Q: How can a nanobody grip an acidic stretch of strand and loop, where carboxylates sit among greasy side chains and backbone groups that need hydrogen-bond partners?

The target is Immunity protein 53 from Actinomycetes: MDQATARQRWMQQHMTSWLRLAATLRSEGWEAQVTCEAAPVQVEGRLPSGERFYFRARHSDVSLGIGGEDPADIPEWEESESHEEASWLPATDGEAIIRRLALRYAGG

The starting nanobody is: DVQLVESGGGLVQPGGSLRLSCAASESSYRPYAMAWYRQGPGEQRELVAVISANGETKYADSVKGRFTISRDNAKNMVYLLMSNLRPEDTAVYYCNRRSRPPWGQGTQVTVSS

Here is the predicted structure of the unmutated complex.
């Protein structure tokens, strides 16, 4: 397989995996929209409990912001994690992080 | 469970500077945006500045360019550096995680010639 075909397949799989994650979250009562799937990865919406959230993975950081009028501006609650190559975060890693941080918010 | 202690206020001449400090408990600090508010005589409490957990800041128009909010996550401290103070900055200053009761005692800043 040449490099161009492999890159196209990877990009399509990456996009599809993030859209599938968003659909999975919506089936569980979230509002979730992928606003950017790479460089950075961005997802916005609401938790099932109703708070707005903003997820972003960029450079070496991944963060989930929750609450406030606009969590993409200044969220009321926010946690971050270091992650290598976060601008191209795989959706599987993103799912684990989003769920872990949202649970920490709910438990806190 | 939220414990916040403001300090650093005082009497200062117009044009002077002060640095306010806010000591927060760990449960009140780490994942939250922190803010400074002030309440002047006969006035409602107003937002002065806010800083996100990740260090992004926003200011009221009346203090832009004169005040700087900062935080030290290792010490659970929030600061407000006030420069070029004016008589209208006279108020009790409060630190809080964005309008969440209970409020602390505050720290008095008086700007008078």
């Amino acid at each position: 397989m040449d490099q161009a075909t492999a890159r196209q397949r990877w990009m399509q799989q990456h996009m599809t995996s993030w859209l599938r994650l968003a659909a999975t979250l919506r089936s569980e009562g979230w509002e979730a929209q992928v606003t950017c799937e790479a460089a950075p990865v961005q997802v916005e919406g609401r938790l099932p409990s109703g708070e707005r959230f903003y997820f972003r993975a960029r450079h070496s950081d991944v963060s989930l912001g929750i609450g406030g009028e606009d969590p993409a501006d200044i969220p009321e609650w926010e946690e971050s994690e270091s992650h290598e190559e976060a601008s191209w975060l795989p959706a599987t890693d993103g799912e684990a992080i989003i769920r872990r941080l949202a649970l920490r918010y709910a438990g806190g | 469970d939220v414990q916040l202690v403001e300090s650093g206020g005082g009497l200062v001449q117009p044009g002077g500077s002060l640095r306010l400090s806010c000591a927060a408990s760990e449960s009140s600090y780490r994942p939250y945006a922190m803010a400074w508010y002030r309440q002047g005589p006969g006035e409602q409490r107003e937002l002065v500045a806010v800083i996100s957990a990740n260090g992004e800041t926003k200011y009221a128009d009346s203090v832009k360019g004169r005040f700087t909010i900062s935080r030290d996550n290792a010490k659970n401290m929030v600061y407000l550096l006030m420069s070029n103070l004016r008589p209208e900055d006279t108020a009790v200053y409060y630190c809080n995680r964005r309008s969440r009761p209970p409020w602390g005692q505050g720290t008095q800043v008086t700007v008078s010639s």

A: The site centres on the target's strand residues E76, W77, E78 and E79, and loop residues D73, I74 and P75. All structures here, and all verdicts on binding, come from computation rather than measurement. Numbering runs sequentially along each chain, with no antibody scheme.

Q: Every edit is to the binder, and each trial is compared with the best design so far. R100, in CDR3, forms a salt bridge with the target's E76. Does predicted binding go down after R100A?

A: No, it stays level. Alanine makes no lasting contact, so the bridge seems dispensable, perhaps because water competes well for such charges. The starting design stays.

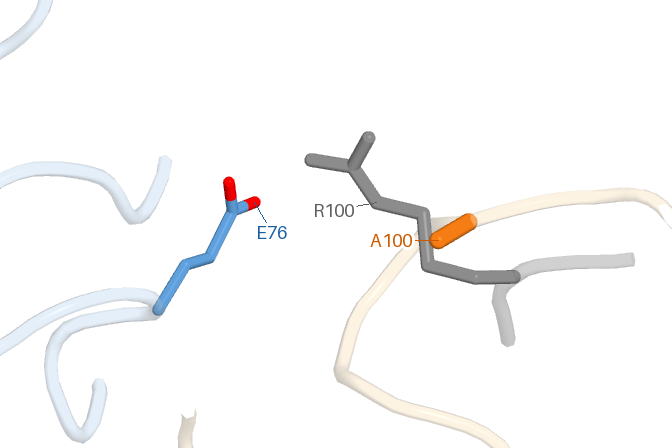
R100A beside target E76, with the old side chain gray, the new one orange and target residues blue, as in all close-ups. Each close-up shows one of several predicted models, with close polar atoms joined by dashes; the description keeps to bonds found in a majority of the models.

Q: Y32, in CDR1, rests against the target's W77. Does Y32R+R100I, which also replaces the bridge to E76, favour or disfavour predicted binding?

A: It disfavours binding, and the variant has no reliable placement. Since R100 could be spared, losing the aromatic ring is the likelier cause, though neither edit is isolated.

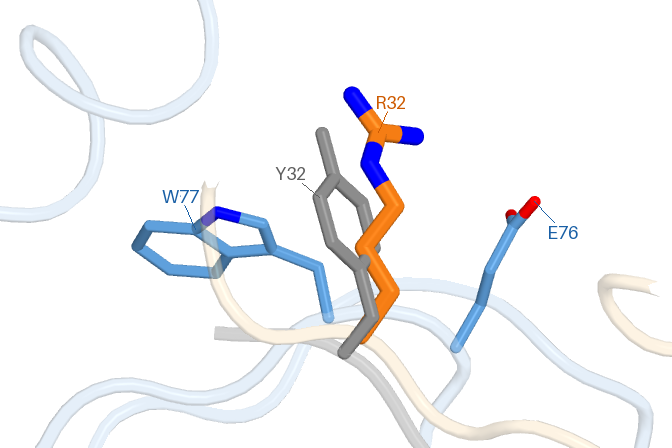
Y32R with target E76 and W77.

Q: P31 in CDR1 lies against target W77 and E79 and bonds backbone to backbone with E78. N54 in CDR2 hydrogen-bonds to E78, and R100 pairs with E76. What happens to predicted affinity with P31L+N54R+R100K?

A: It holds steady, and the edits are not kept. L31 and K100 preserve the old contacts. R54 forms salt bridges with target D61 and E78 but approaches the target's R56, whose like charge may offset the gain.

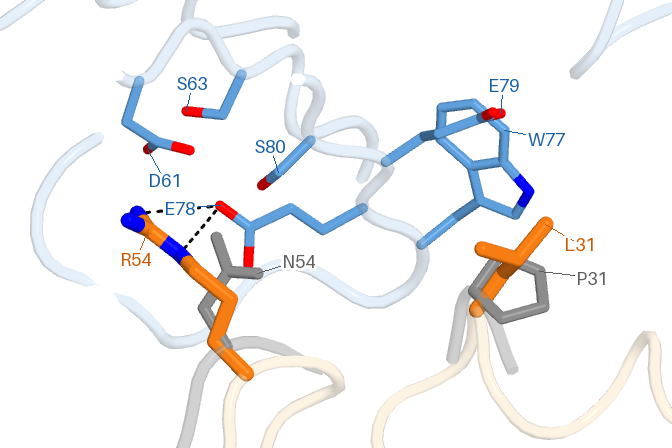
P31L and N54R with target D61, W77, E78 and E79.

Q: Besides P31's strand contacts, T57 in CDR2 grazes target I74, and R98 in CDR3 hydrogen-bonds to that residue's backbone. Is P31T+T57E+R98P predicted to bind more strongly or more weakly?

A: Neither; it is about on par and is left behind. T31 adds a hydrogen bond to W77, while E57 and P98 lose touch with the target. Binder Y32 and R97 pick up E76, and K58 settles against D73, so gains and losses may cancel.

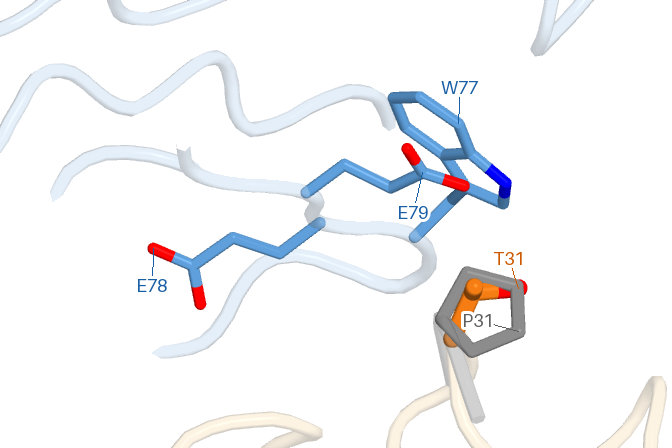
P31T with target W77, E78 and E79.

Q: A33, in CDR1, makes a backbone-to-backbone hydrogen bond with target E76. Might A33K be expected to bind more poorly?

A: Yes, poorer binding is expected, with no dependable docking. Although the site is acidic, a long lysine probably cannot fit where the two backbones meet.

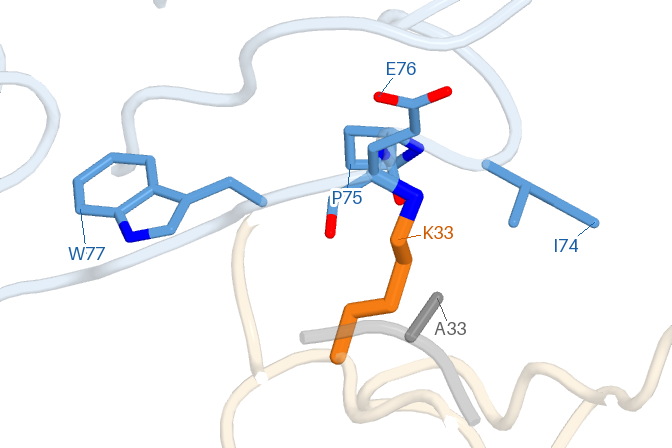
A33K with target I74, P75, E76 and W77.

Q: A33 has that backbone bond, and V50 in CDR2 leans on target I74. Is A33P+V50T likely to harm binding?

A: Yes, harm is predicted, and the binding position becomes uncertain. Proline has no backbone NH to donate, and threonine puts a hydroxyl into a greasy contact. Either could be responsible.

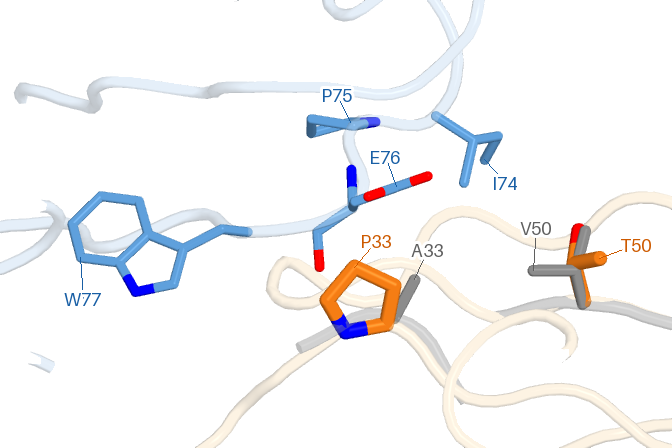
A33P+V50T overlaid on the earlier design's pose, with target I74, P75, E76 and W77.

Q: Y32 sits against target W77. Does predicted binding drop with Y32K alone?

A: Yes, it drops, and no clear binding arrangement emerges. This isolates the tyrosine, and suggests that a flexible, charged chain cannot replace its flat ring beside the tryptophan.

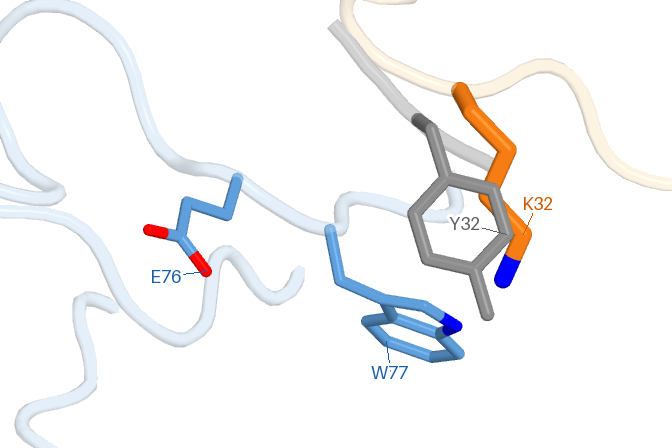
Y32K overlaid on the earlier design's pose, with target E76 and W77.

Q: A53, in CDR2, only brushes target E78. Does A53Y help or hinder modelled binding?

A: It hinders it, leaving the complex poorly defined. A tyrosine ring may be too large for the space beside E78.

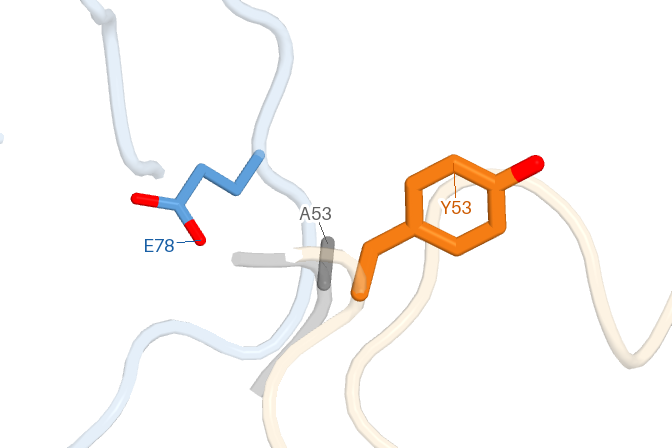
A53Y with target E78.

Q: N54 hydrogen-bonds to target E78. What does N54S do to predicted affinity?

A: Affinity rises, making this the best design so far. Serine bonds to E78 too, so the contacts alone do not explain the gain; its shorter side chain may fit more easily.

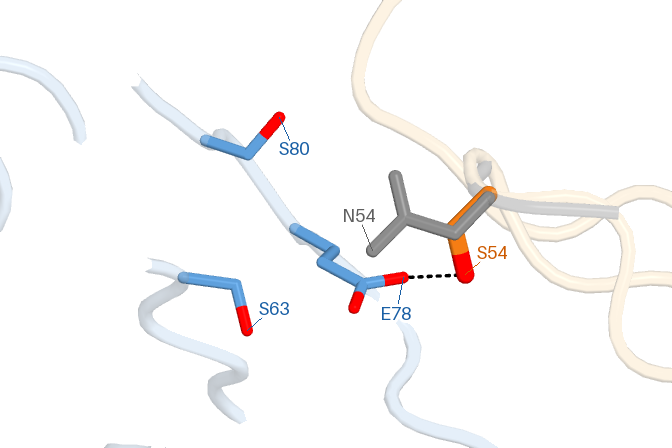
N54S with target S63, E78 and S80.

Q: In CDR1, S28 has no regular target partner, while P31 touches W77 and bonds to E78's backbone. Is S28N+P31N a stronger or weaker binder in the predictions?

A: Stronger, and both edits join N54S. N31 keeps those contacts and adds a hydrogen bond to E78's backbone, while Y32 now touches E76. N28 stays unengaged, so N31 is the more plausible contributor, though it is not tested alone.

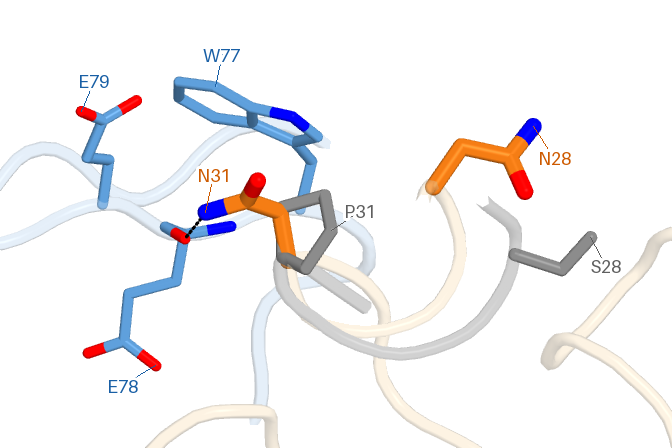
P31N and S28N with target W77, E78 and E79.

Q: N31 holds target W77 and E78's backbone, and S54 hydrogen-bonds to E78. Should we expect poorer binding from N31Y+S54D?

A: Yes, far poorer binding is expected, with no trustworthy placement. Aspartate would face a like charge at E78, and tyrosine gives up the asparagine's amide. Their shares cannot be separated.

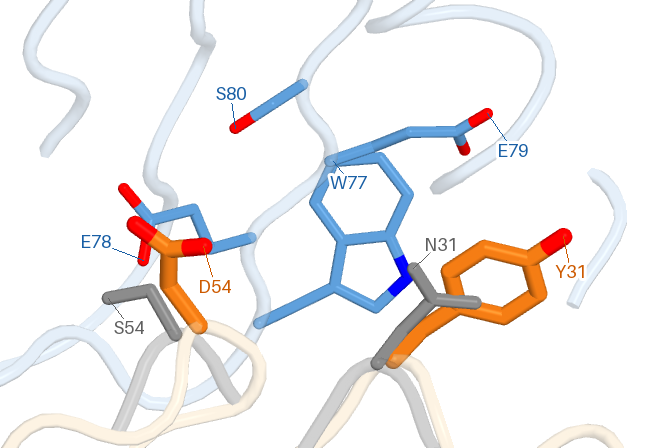
N31Y and S54D with target W77, E78, E79 and S80.

Q: A33 touches target E76 and bonds to its backbone. In CDR3, R98 now just skims I74, and S99 has no stable contact. Is A33S+R98L+S99N likely to be harmful?

A: No, it is predicted to be beneficial, and all three edits carry forward. S33 keeps the E76 bond and adds one to P75's backbone. N99 hydrogen-bonds to E76, L98 lightly touches I74 through E76, and S54 gains a backbone hydrogen bond with E78. These additions apparently outweigh losing Y32's contact with E76, K58's close fit against D73 and R100's salt bridge.

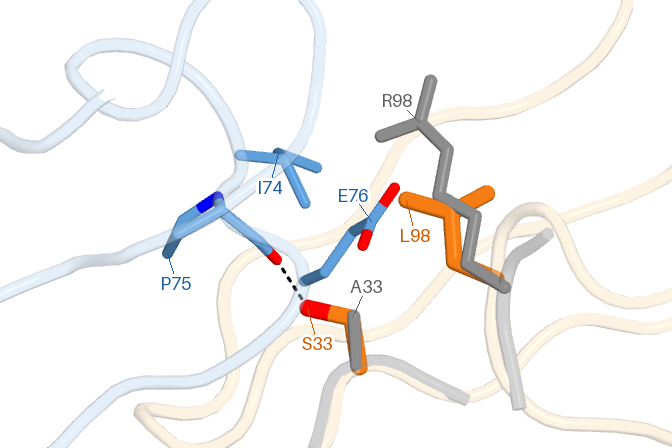
A33S and R98L with target I74, P75 and E76.

Q: Y32 still meets target W77, and L98 skims I74, P75 and E76. Does computed binding go down after Y32D+L98Q?

A: Yes, sharply, and the binder cannot be placed with confidence. Aspartate removes the ring and brings negative charge to an acidic strand, a plausible cause, though Q98 may contribute.

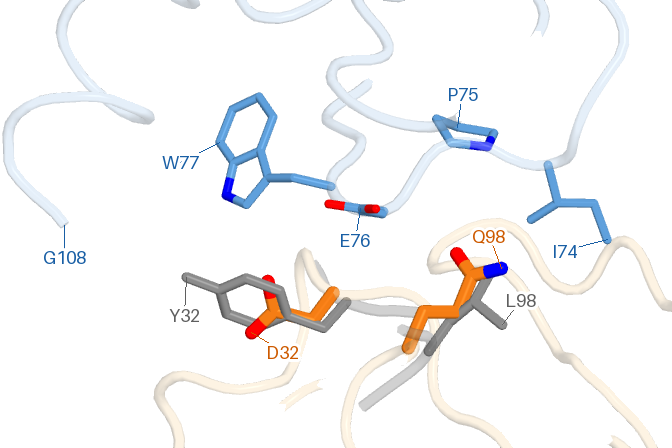
L98Q and Y32D with target I74, P75, E76 and W77.

Q: A53 now rests on target E78, and the binder's E56, in CDR2, grazes I74. Does A53V+E56R favour or disfavour predicted binding?

A: It favours binding and becomes the best design so far. Binder R56 forms a salt bridge with D73, bonds to its backbone and lies along D73 and I74. V53 touches E78 and gains a backbone hydrogen bond with it as S54 loses one. Reversing the charge near D73 probably helps, and valine seems to fit where tyrosine does not, but the credit cannot be divided.

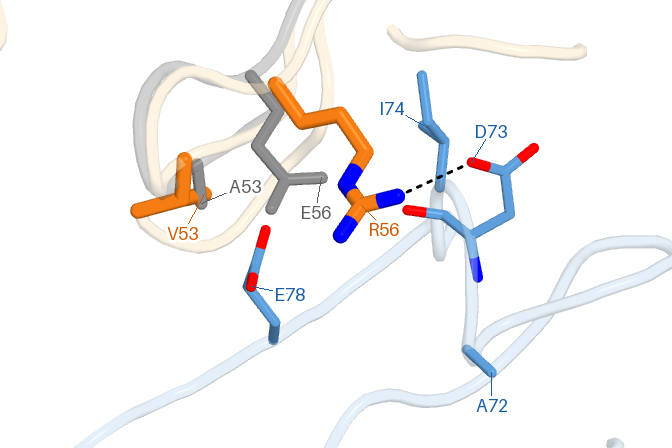
E56R and A53V with target A72, D73, I74 and E78.

Q: S52 in CDR2 brushes target I74 and E78, S54 now only grazes E78, and N99 hydrogen-bonds to E76. How does predicted affinity respond to S52H+S54G+N99K?

A: It falls steeply. H52 reaches P75 and bonds to E78, but G54 loses contact, V53 no longer rests on E78, and K99 only skims E69 and E76. Histidine may crowd its neighbours, and lysine's charge does not appear to replace N99's hydrogen bond.

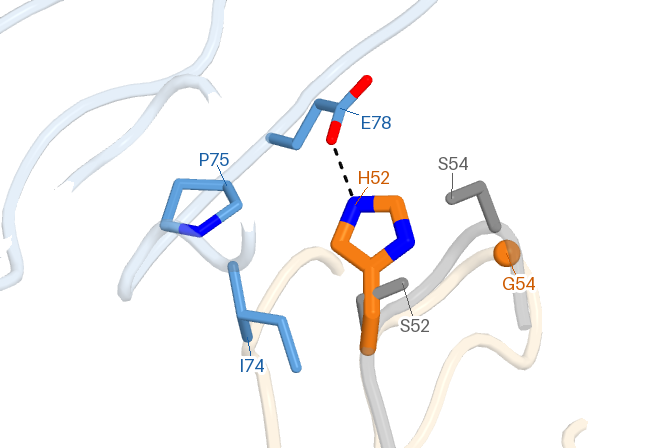
S52H and S54G with target I74, P75 and E78.

Q: S54 grazes target E78, while K58 in CDR2 forms a salt bridge with D73 and touches I74. Is S54N+K58N modelled as stronger or weaker?

A: Weaker. N54 hydrogen-bonds to E78, and N58 keeps the I74 contact but offers D73 only a neutral hydrogen bond. The lost charge pair may matter, but so may reversing the helpful N54S edit.

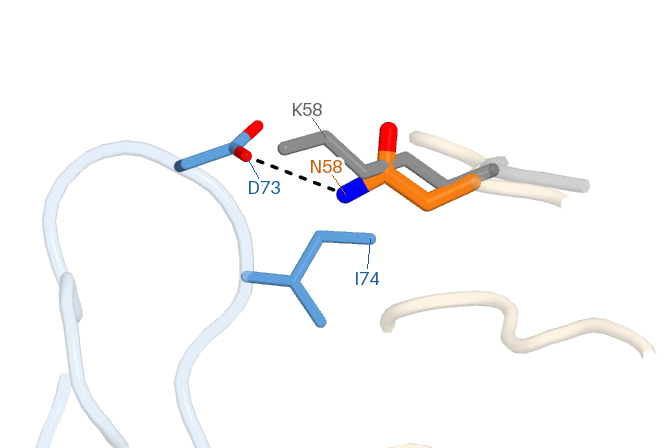
K58N with target D73 and I74.

Q: Y32 touches target W77, S33 bonds to the backbones of P75 and E76, and V53 holds E78. Might Y32H+S33W+V53A be expected to bind more poorly?

A: Yes, much poorer binding is expected, without a credible docked position. Tryptophan probably overfills position 33, as lysine seems to, although the smaller side chains at 32 and 53 could also cost contact.

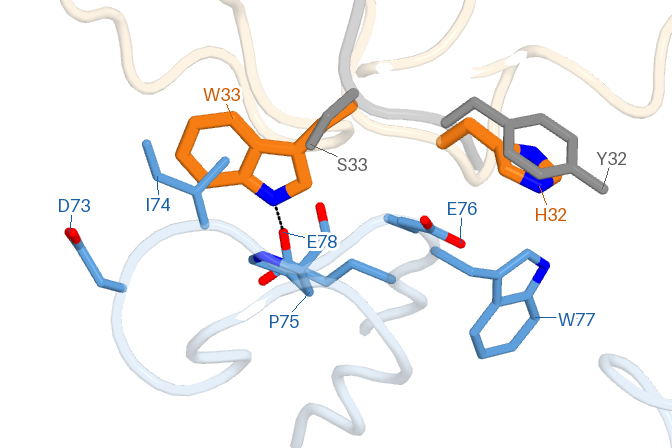
S33W and Y32H with target I74, P75, E76, W77 and E78.

Q: With Y32 against target W77 and S54 skimming E78, is Y32E+S54H likely to hurt binding?

A: Yes, it is predicted to be very harmful. E32 makes only glancing contact with E76 and W77, H54 bonds to target S80, and N99 no longer nestles against E76. Trading the ring for an acid beside E76 is the likely problem, though H54 is not cleared.

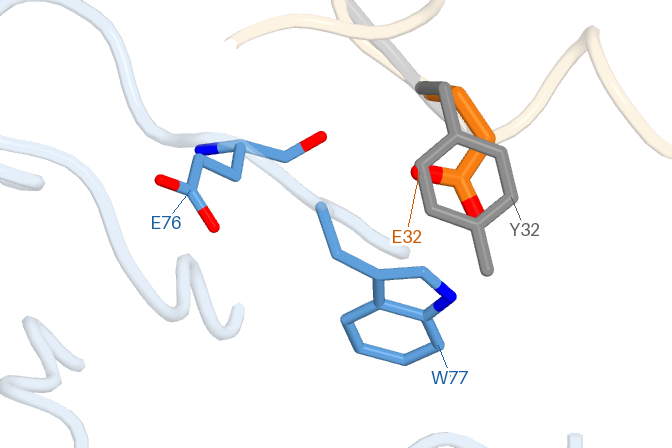
Y32E with target E76 and W77.

Q: Which design comes out best overall?

A: The one carrying S28N+P31N+A33S+A53V+N54S+E56R+R98L+S99N. Its interface is confidently modelled, and it is predicted to bind far better than the start.

Its sequence is: DVQLVESGGGLVQPGGSLRLSCAASESNYRNYSMAWYRQGPGEQRELVAVISVSGRTKYADSVKGRFTISRDNAKNMVYLLMSNLRPEDTAVYYCNRLNRPPWGQGTQVTVSS

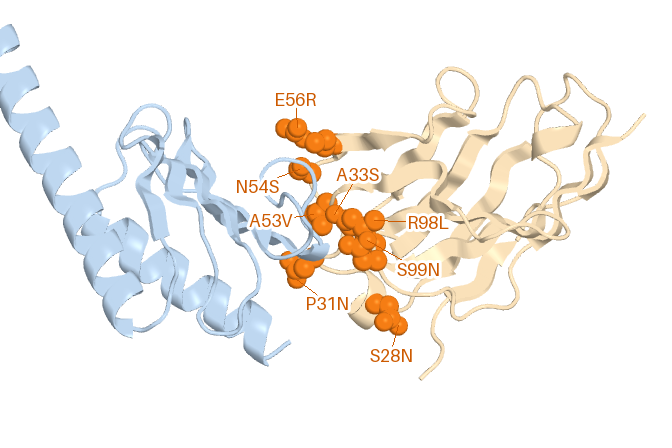
The whole final complex, with the target pale blue, the binder pale orange and side chains that differ from the start as orange spheres.

Q: What does this target want from a binder?

A: The predictions favour a CDR1 that hydrogen-bonds to the target's backbone: asparagine at 31 for E78, and a small residue at 33, such as serine, for P75 and E76. Between them, tyrosine at 32 rests on W77; every variant replacing it fares worse.

In CDR2, they favour compact valines at 50 and 53 against I74 and E78, serine at 54, and positive side chains at 56 and 58 around D73. In CDR3, a neutral asparagine at 99 serves E76, while the salt bridge from 100 appears optional.

They disfavour bulk at 33 or 53, and variants with proline at 33 or acids at 32 or 54. Positive charge seems useful beside the D73 loop, but along the strand the predictions lean toward close fit and hydrogen bonds.